# Side-chain replacements in a minibinder against a Bacillus DUF3958 protein

The target was a DUF3958 domain-containing protein from Bacillus.

Target sequence: MLKYKHDEEQRQYLQGKIDKLRRENELGSTLESQFMANEWTIKQYEMMMNEKKASDDYVSVELTDEERQRHDKREKAAEELHRIQCIKSYIYHLKQEMERQEYMLNKAEADMHENGLGHFLR

Starting binder sequence: MKELTYKELKKRLEVLRFILEFAEKVLRGEIPDWREYFSDDEDINEGMRALAKAILKEKEKENA

In silico complex, binder last:
Amino acid sequence: MLKYKHDEEQRQYLQGKIDKLRRENELGSTLESQFMANEWTIKQYEMMMNEKKASDDYVSVELTDEERQRHDKREKAAEELHRIQCIKSYIYHLKQEMERQEYMLNKAEADMHENGLGHFLR
Amino acid sequence: MKELTYKELKKRLEVLRFILEFAEKVLRGEIPDWREYFSDDEDINEGMRALAKAILKEKEKENA
């Protein structure tokens, strides 16, 4: 028994969209460019309606909860890795900014010594 | 006038060091409520907003 990705209500909605476009293409006044666009759109909706769940190949009604949990864990891990990479990138940026500020601070200290203001550095 | 610039640079470095240490703690999961952190120093608050943007990855393109 094949399980579709979309439930019956979603599939009925998609079928309704297909029926409307087919009715438009049956009109003699429909422009050829619109006819072809509708045909392409109908094909996309038909592909969506016939799309199967990834787990259907496993005959996996008994294993659906385990596969969903495994998929959710992978999805959460990918999100966590992305978040970690974003934080690391920000930390790298902060380190570069600190190096620039340290350079400017050292230059300001040198300028103060040349101007006889070195006593402010203590 | 260079005296004021020196103090500003020193403060900016202190702010950066605090934010860097804070971000490293967030990375390690040591501050679960980091989004609720507030400081009297607005420069630190600005750094916290930048950290939040980096972590949450705002999708400004979808809002435009």

Every structure and every effect described here came from computer prediction, and none was measured.

## Arg12Glu and Arg35Lys

Let's begin with a candidate that changed two arginines in the binder. Arg12, in the first helix, rested against the target's Gln101, while Arg35, in a loop, had no stable partner.

The variant was predicted to associate less readily than the starting design, and we set it aside. It had no reliable binding arrangement, so we could not tell whether the charge reversal or the milder swap was responsible.

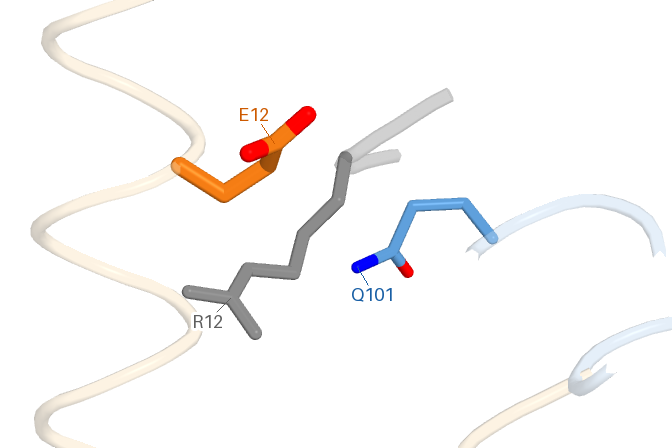
Arg12Glu beside the target's Gln101, with the old side chain in gray, the new one in orange and target residues in blue. Only one of the repeated predictions is pictured each time, with dashes for its possible hydrogen bonds; a bond that most other predictions lack is treated as absent in the text.

## Asn45Tyr

Asn45, in the binder's second helix, made no lasting contact with the target. This candidate put a large aromatic ring there.

With Asn45Tyr, the binder was predicted to hold the target less firmly, so the starting design stayed. The variant could not be placed with confidence, and the contacts offered no explanation.

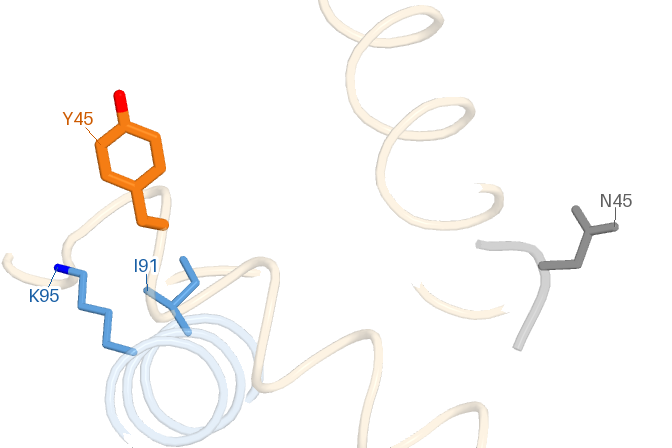
Asn45Tyr overlaid on the earlier arrangement, with the target's Ile91 and Lys95.

## Glu3Lys, Gly47Lys and Leu51Arg

Here the binder received three positive side chains. Glu3 had no steady partner. In the second helix, Gly47 made a backbone hydrogen bond to the target's Tyr90, and Leu51 lay against the same ring.

We dropped this variant, which was predicted to bind worse. No convincing complex emerged. Long, charged side chains may have suited the greasy surface around Tyr90 poorly, though no replacement was tested alone.

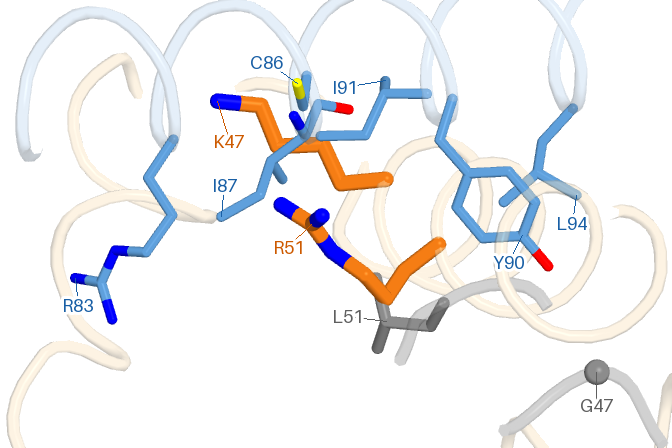
Leu51Arg and Gly47Lys overlaid on the earlier arrangement, near the target's Ile87, Tyr90, Ile91 and Leu94.

## Arg12Glu, Asp41Pro and Glu46His

Next, the replacement of the binder's Arg12, which touched the target's Gln101, returned in new company. Asp41 and Glu46, both in the second helix, had no steady contacts.

This variant was predicted to associate more readily, and it became the best design so far.

The binder shifted on the target. Pro41 nestled against the target's Trp40, Gln44, Tyr45 and Met48, while His46 found no stable partner. Glu12 touched the target's Ser33 but sat near the like charge of Glu97. The binder's Met1 and Lys2 gained contacts, while its Leu51 left the target's Tyr90. Proline suits the start of a helix and stacks well on aromatic rings, so it plausibly helped, but the credit belonged to the set.

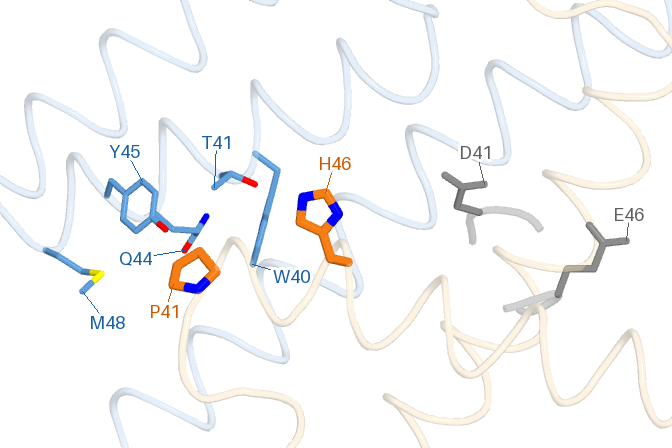
Asp41Pro and Glu46His, with the target's Trp40, Thr41, Gln44, Tyr45 and Met48.

## Tyr6Arg, Leu16Met and Asn45Leu

The binder's Tyr6 lay against the target's Leu105, Met112 and Leu121 and hydrogen-bonded to Glu109. Binder Leu16 touched target Glu97 and Met98. Binder Asn45 now met target Ala37 and hydrogen-bonded to Thr41.

With these three replacements, the binder was predicted to hold the target far less firmly, and we discarded them. There was no dependable structure to inspect. Losing the tyrosine's ring or the asparagine's hydrogen bond could each have been costly.

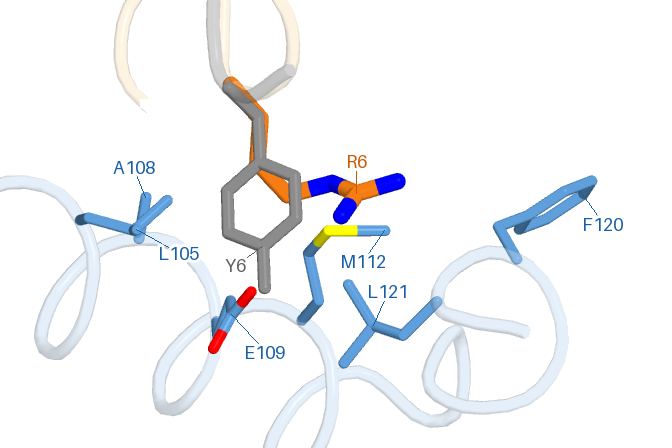
Tyr6Arg among the target's Leu105, Glu109, Met112, Phe120 and Leu121.

## Ala23Leu

Ala23, in the binder's first helix, reached only the target's Ile91 with its methyl group.

The Ala23Leu variant was a keeper, predicted to bind far better, and became the best design so far.

Leucine spread across the target's Ile87, Tyr90 and Ile91, probably filling hydrophobic space that alanine had left empty. Elsewhere, binder Arg17 gained a salt bridge to target Glu102, and binder Leu16 and Asp40 reached target Leu94 and Tyr45, respectively. Binder Ile19 lost touch with Tyr90.

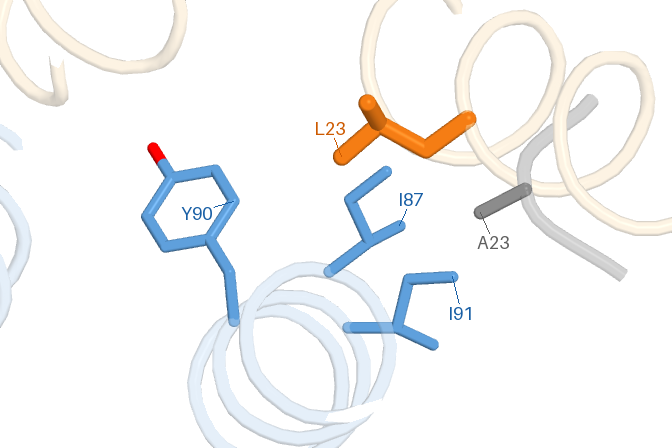
Ala23Leu beside the target's Ile87, Tyr90 and Ile91.

## Leu16Phe, Leu23Met and Asn45Phe

This candidate changed that new leucine along with two other binder residues. Leu16 touched the target's Ser33, Leu94 and Met98, and Asn45 hydrogen-bonded to the target's Gln34, Asn38 and Thr41.

The variant was predicted to associate far less readily than the best design so far, and we left it behind. Its placement was unreliable. Phenylalanine could not have reproduced the asparagine's side-chain hydrogen bonds, though the other replacements may also have hurt.

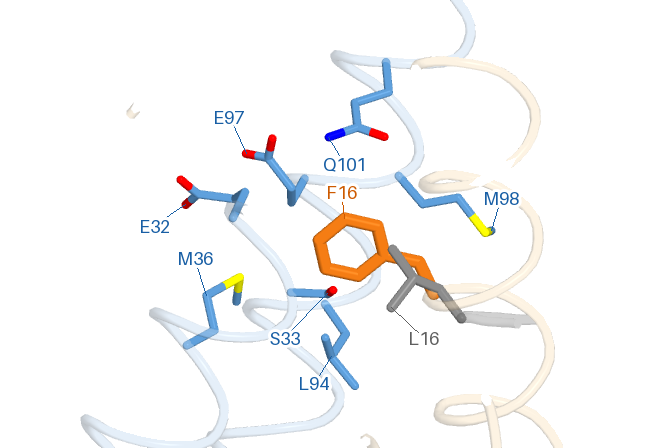
Leu16Phe near the target's Ser33, Leu94, Glu97, Met98 and Gln101.

## Asn45Tyr in the Leu23 background

Now consider Asn45Tyr alone again, this time with the binder's asparagine against the target's Ala37 and hydrogen-bonded to Gln34, Asn38 and Thr41.

With tyrosine there, the binder was predicted to hold the target far less firmly, so asparagine stayed. No credible complex formed. The likely lesson was that this site needed a compact polar group, and that a hydroxyl on a bulky ring was no substitute.

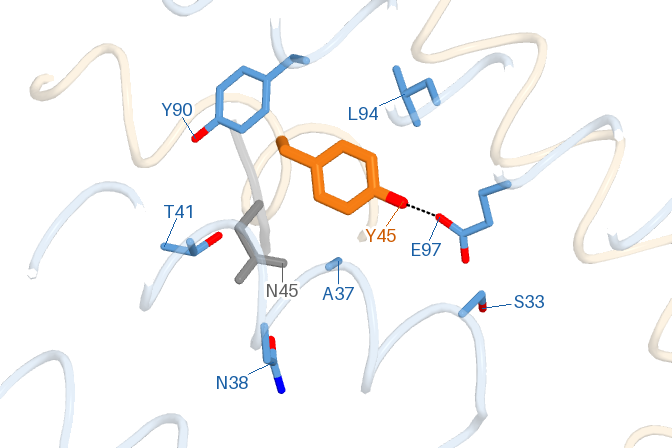
Asn45Tyr near the target's Ser33, Ala37, Asn38 and Thr41.

## Tyr6Leu and Ile19His

Both replacements fell in the binder's first helix. Tyr6 touched the target's Leu105 and hydrogen-bonded to Glu109, while Ile19 leaned on the target's Leu94.

This variant was dropped, since it was predicted to bind far worse.

The binder moved. Leu6 only grazed the target's Leu105, with no bond to Glu109, and His19 lay against the target's Tyr90. Binder Leu9 and Leu13 also lost hydrophobic contacts, although binder Glu42 gained a salt bridge to target Lys17. Tyrosine may have anchored this end of the helix, but histidine's part could not be separated out.

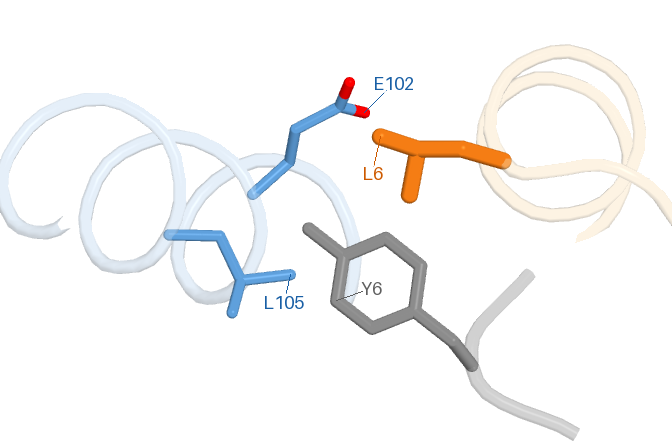
Tyr6Leu beside the target's Glu102 and Leu105.

## Ile19Gln and Ile44Leu

Here two binder isoleucines changed. Ile19 touched the target's Leu94, and Ile44, in the second helix, touched the target's Trp40 and Tyr90.

The variant was predicted to associate more readily, and it took over as the best design so far.

Gln19 kept the Leu94 contact, while Leu44 settled against the target's Cys86, Ile87 and Tyr90. Binder Arg35 gained a backbone hydrogen bond to target Arg83, and binder Pro41 met target Trp40, though Leu13 and Leu16 of the binder gave up some contacts. Leucine's different branching may have fitted this patch better. Both new residues also favor helices more than isoleucine does, so either could have contributed.

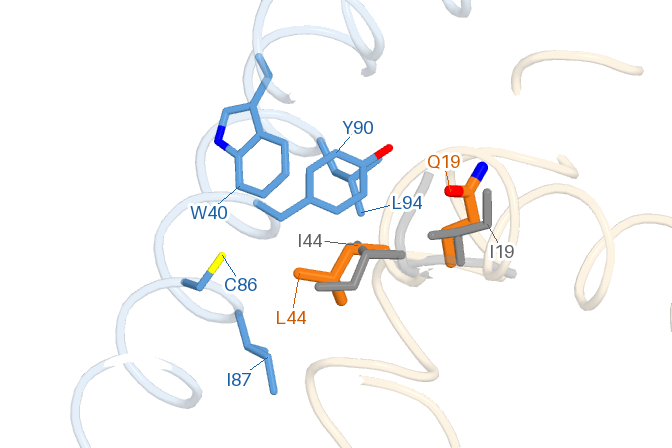
Ile44Leu and Ile19Gln, with the target's Trp40, Cys86, Ile87, Tyr90 and Leu94.

## Leu4Asn, Lys10Glu and Leu44Ser

The binder's Leu4 only brushed the target's Leu31 and Gln101, and its Lys10 lay against target Leu105. Leu44 occupied the patch we just met.

With these replacements, the binder was predicted to hold the target far less firmly, and none was kept. The complex could not be modelled reliably. Small, polar serine may have left the hydrophobic patch uncovered, although that was only one possible cause.

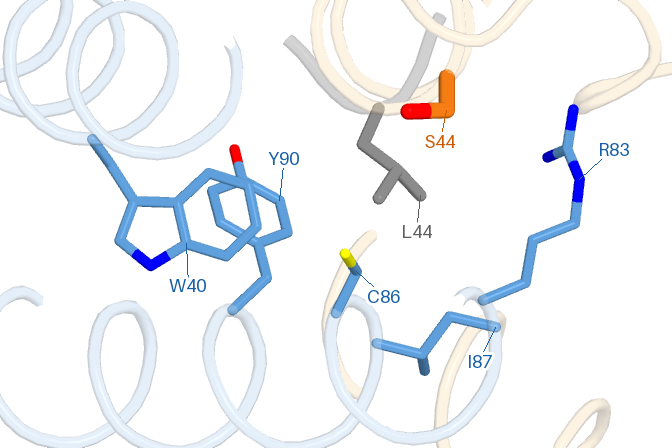
Leu44Ser near the target's Trp40, Arg83, Cys86, Ile87 and Tyr90.

## Leu20Trp and Val26Leu

This candidate enlarged two residues in the binder's first helix. Leu20 contacted the target's Ile91, Leu94, Lys95 and Met98, while Val26 skimmed the target's Ile87.

The variant brought no clear gain or loss in predicted binding, so the best design so far stood.

Trp20 covered much the same surface, minus Lys95, and Leu26 still hardly reached Ile87. The extra bulk was apparently tolerated but found nothing new to grip.

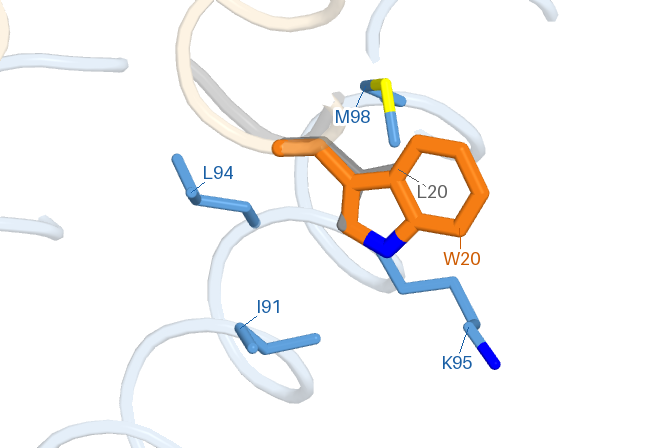
Leu20Trp against the target's Ile91, Leu94, Lys95 and Met98.

## Leu44Phe

We return to the binder's Leu44, seated against the target's Cys86, Ile87 and Tyr90, and this time it changed alone.

The phenylalanine variant was predicted to associate far less readily, so leucine remained.

Phe44 actually kept those partners, reached target Trp40 and made a backbone hydrogen bond to Tyr90. However, binder Arg35 lost both its packing and its backbone bond with target Arg83. The larger ring may have nudged the neighboring loop away. Notice that added local contact did not mean a better design.

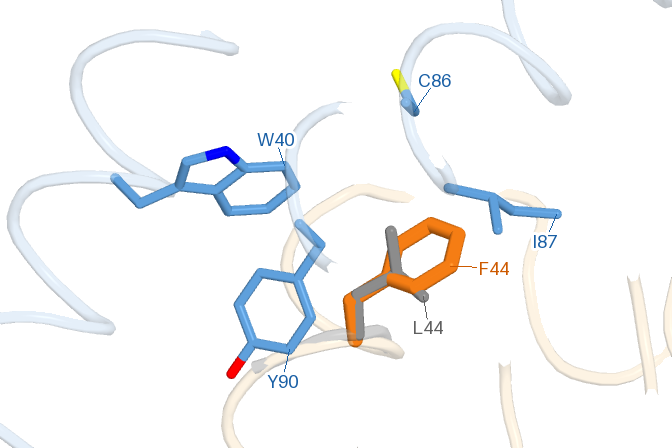
Leu44Phe among the target's Trp40, Cys86, Ile87 and Tyr90.

## Glu24Phe

The binder's Glu24, in the first helix, formed a salt bridge with the target's Lys95.

With Glu24Phe, the binder was predicted to hold the target less firmly, and we kept glutamate.

The ring lay against the target's Ile91 and Lys95 but could not pair with the charge. Binder Trp34 and Arg35 also lost their hold on target Ile84 and Arg83, respectively. New salt bridges elsewhere, from binder Glu42 and Arg49, apparently did not compensate.

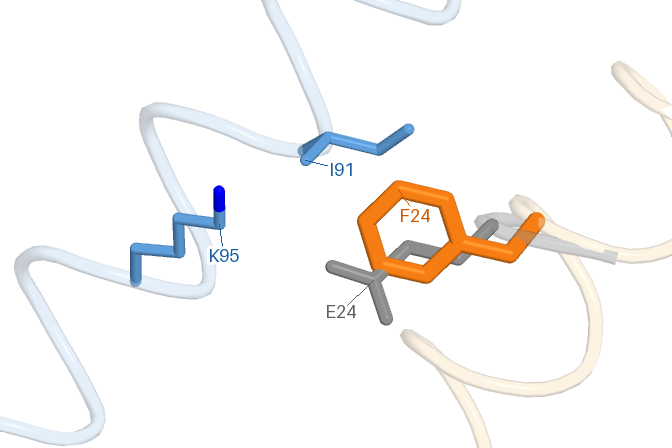
Glu24Phe beside the target's Ile91 and Lys95.

## Leu16Ala, Leu27Phe and Arg35Met

Binder Leu16 touched the target's Glu97, Met98 and Gln101, and binder Leu27 touched Ile87, Lys88 and Ile91. Binder Arg35 made a salt bridge to target Glu80 and a backbone bond to Arg83.

We dropped this variant, whose predicted binding was far worse.

Ala16 reached only Met98, and Phe27 kept leucine's partners. Met35 preserved the backbone bond but lost the salt bridge. Thinner packing and the missing charge pair were both plausible causes, despite a new hydrogen bond from binder Gln19 to target Tyr90.

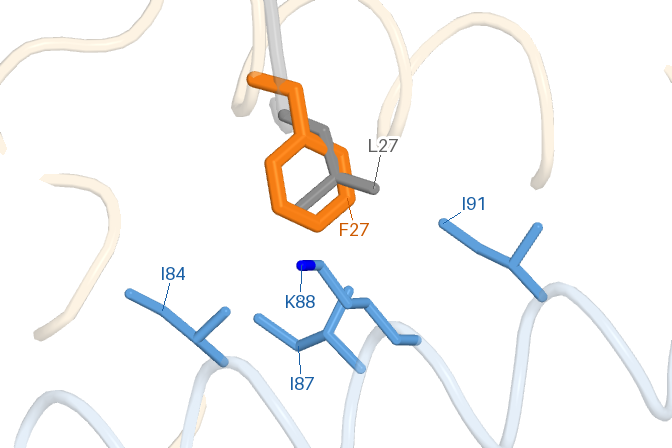
Leu27Phe near the target's Ile84, Ile87, Lys88 and Ile91.

## Ser39Asn

Ser39, in the loop between the binder's helices, made only glancing contact with the target's Arg83.

The asparagine variant was predicted to associate about as readily as the best design so far, and was not carried forward. Asn39 did hydrogen-bond to Arg83, but perhaps that bond merely replaced ones to water.

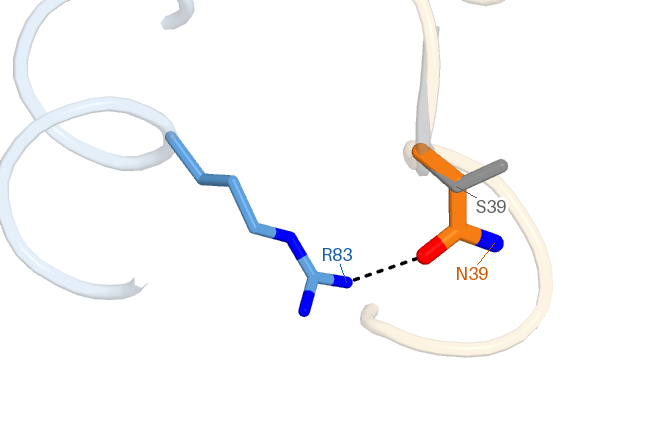
Ser39Asn beside the target's Arg83.

## What this target wanted

The best design overall carried Arg12Glu, Ile19Gln, Ala23Leu, Asp41Pro, Ile44Leu and Glu46His. Its modelled interface was confident, and it was predicted to bind far better than the starting design.

Final binder sequence: MKELTYKELKKELEVLRFQLEFLEKVLRGEIPDWREYFSDPEDLNHGMRALAKAILKEKEKENA

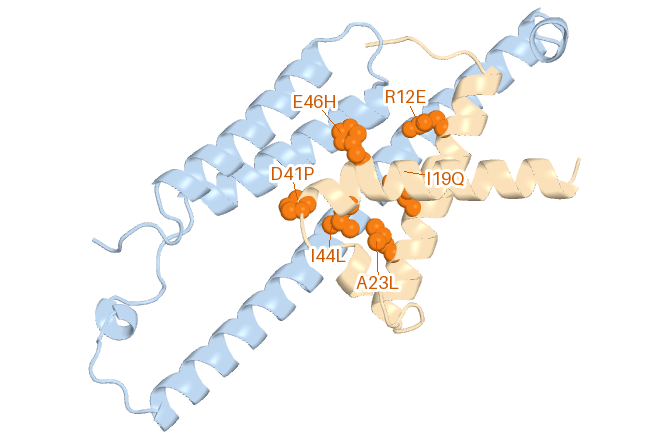
The whole final complex, with the target in pale blue, the binder in pale orange and the replaced side chains as orange spheres.

So, what did the predictions favor? They favored binder leucines at 16, 20, 23 and 27, laid along the target's hydrophobic stripe of Ile87, Ile91, Leu94 and Met98, with Leu23 the clearest single gain. Binder Tyr6 supplied a ring and a hydroxyl for target Leu105 and Glu109. In the binder's second helix, they favored Pro41 against target Trp40 and Tyr45, and a medium-sized aliphatic residue at 44 against Cys86, Ile87 and Tyr90.

Around that core, they favored matched polar groups. Binder Glu24 paired with target Lys95, binder Arg35 with target Glu80, and binder Asn45 with target Gln34, Asn38 and Thr41. Binder His46 and Arg49 also ended up hydrogen-bonded to target Gln34.

The predictions argued against aromatic replacements at binder positions 24, 44 and 45. Less conclusively, since other replacements came along, they argued against giving up Tyr6, shrinking Leu16 or Leu44, or removing the charge of Arg35.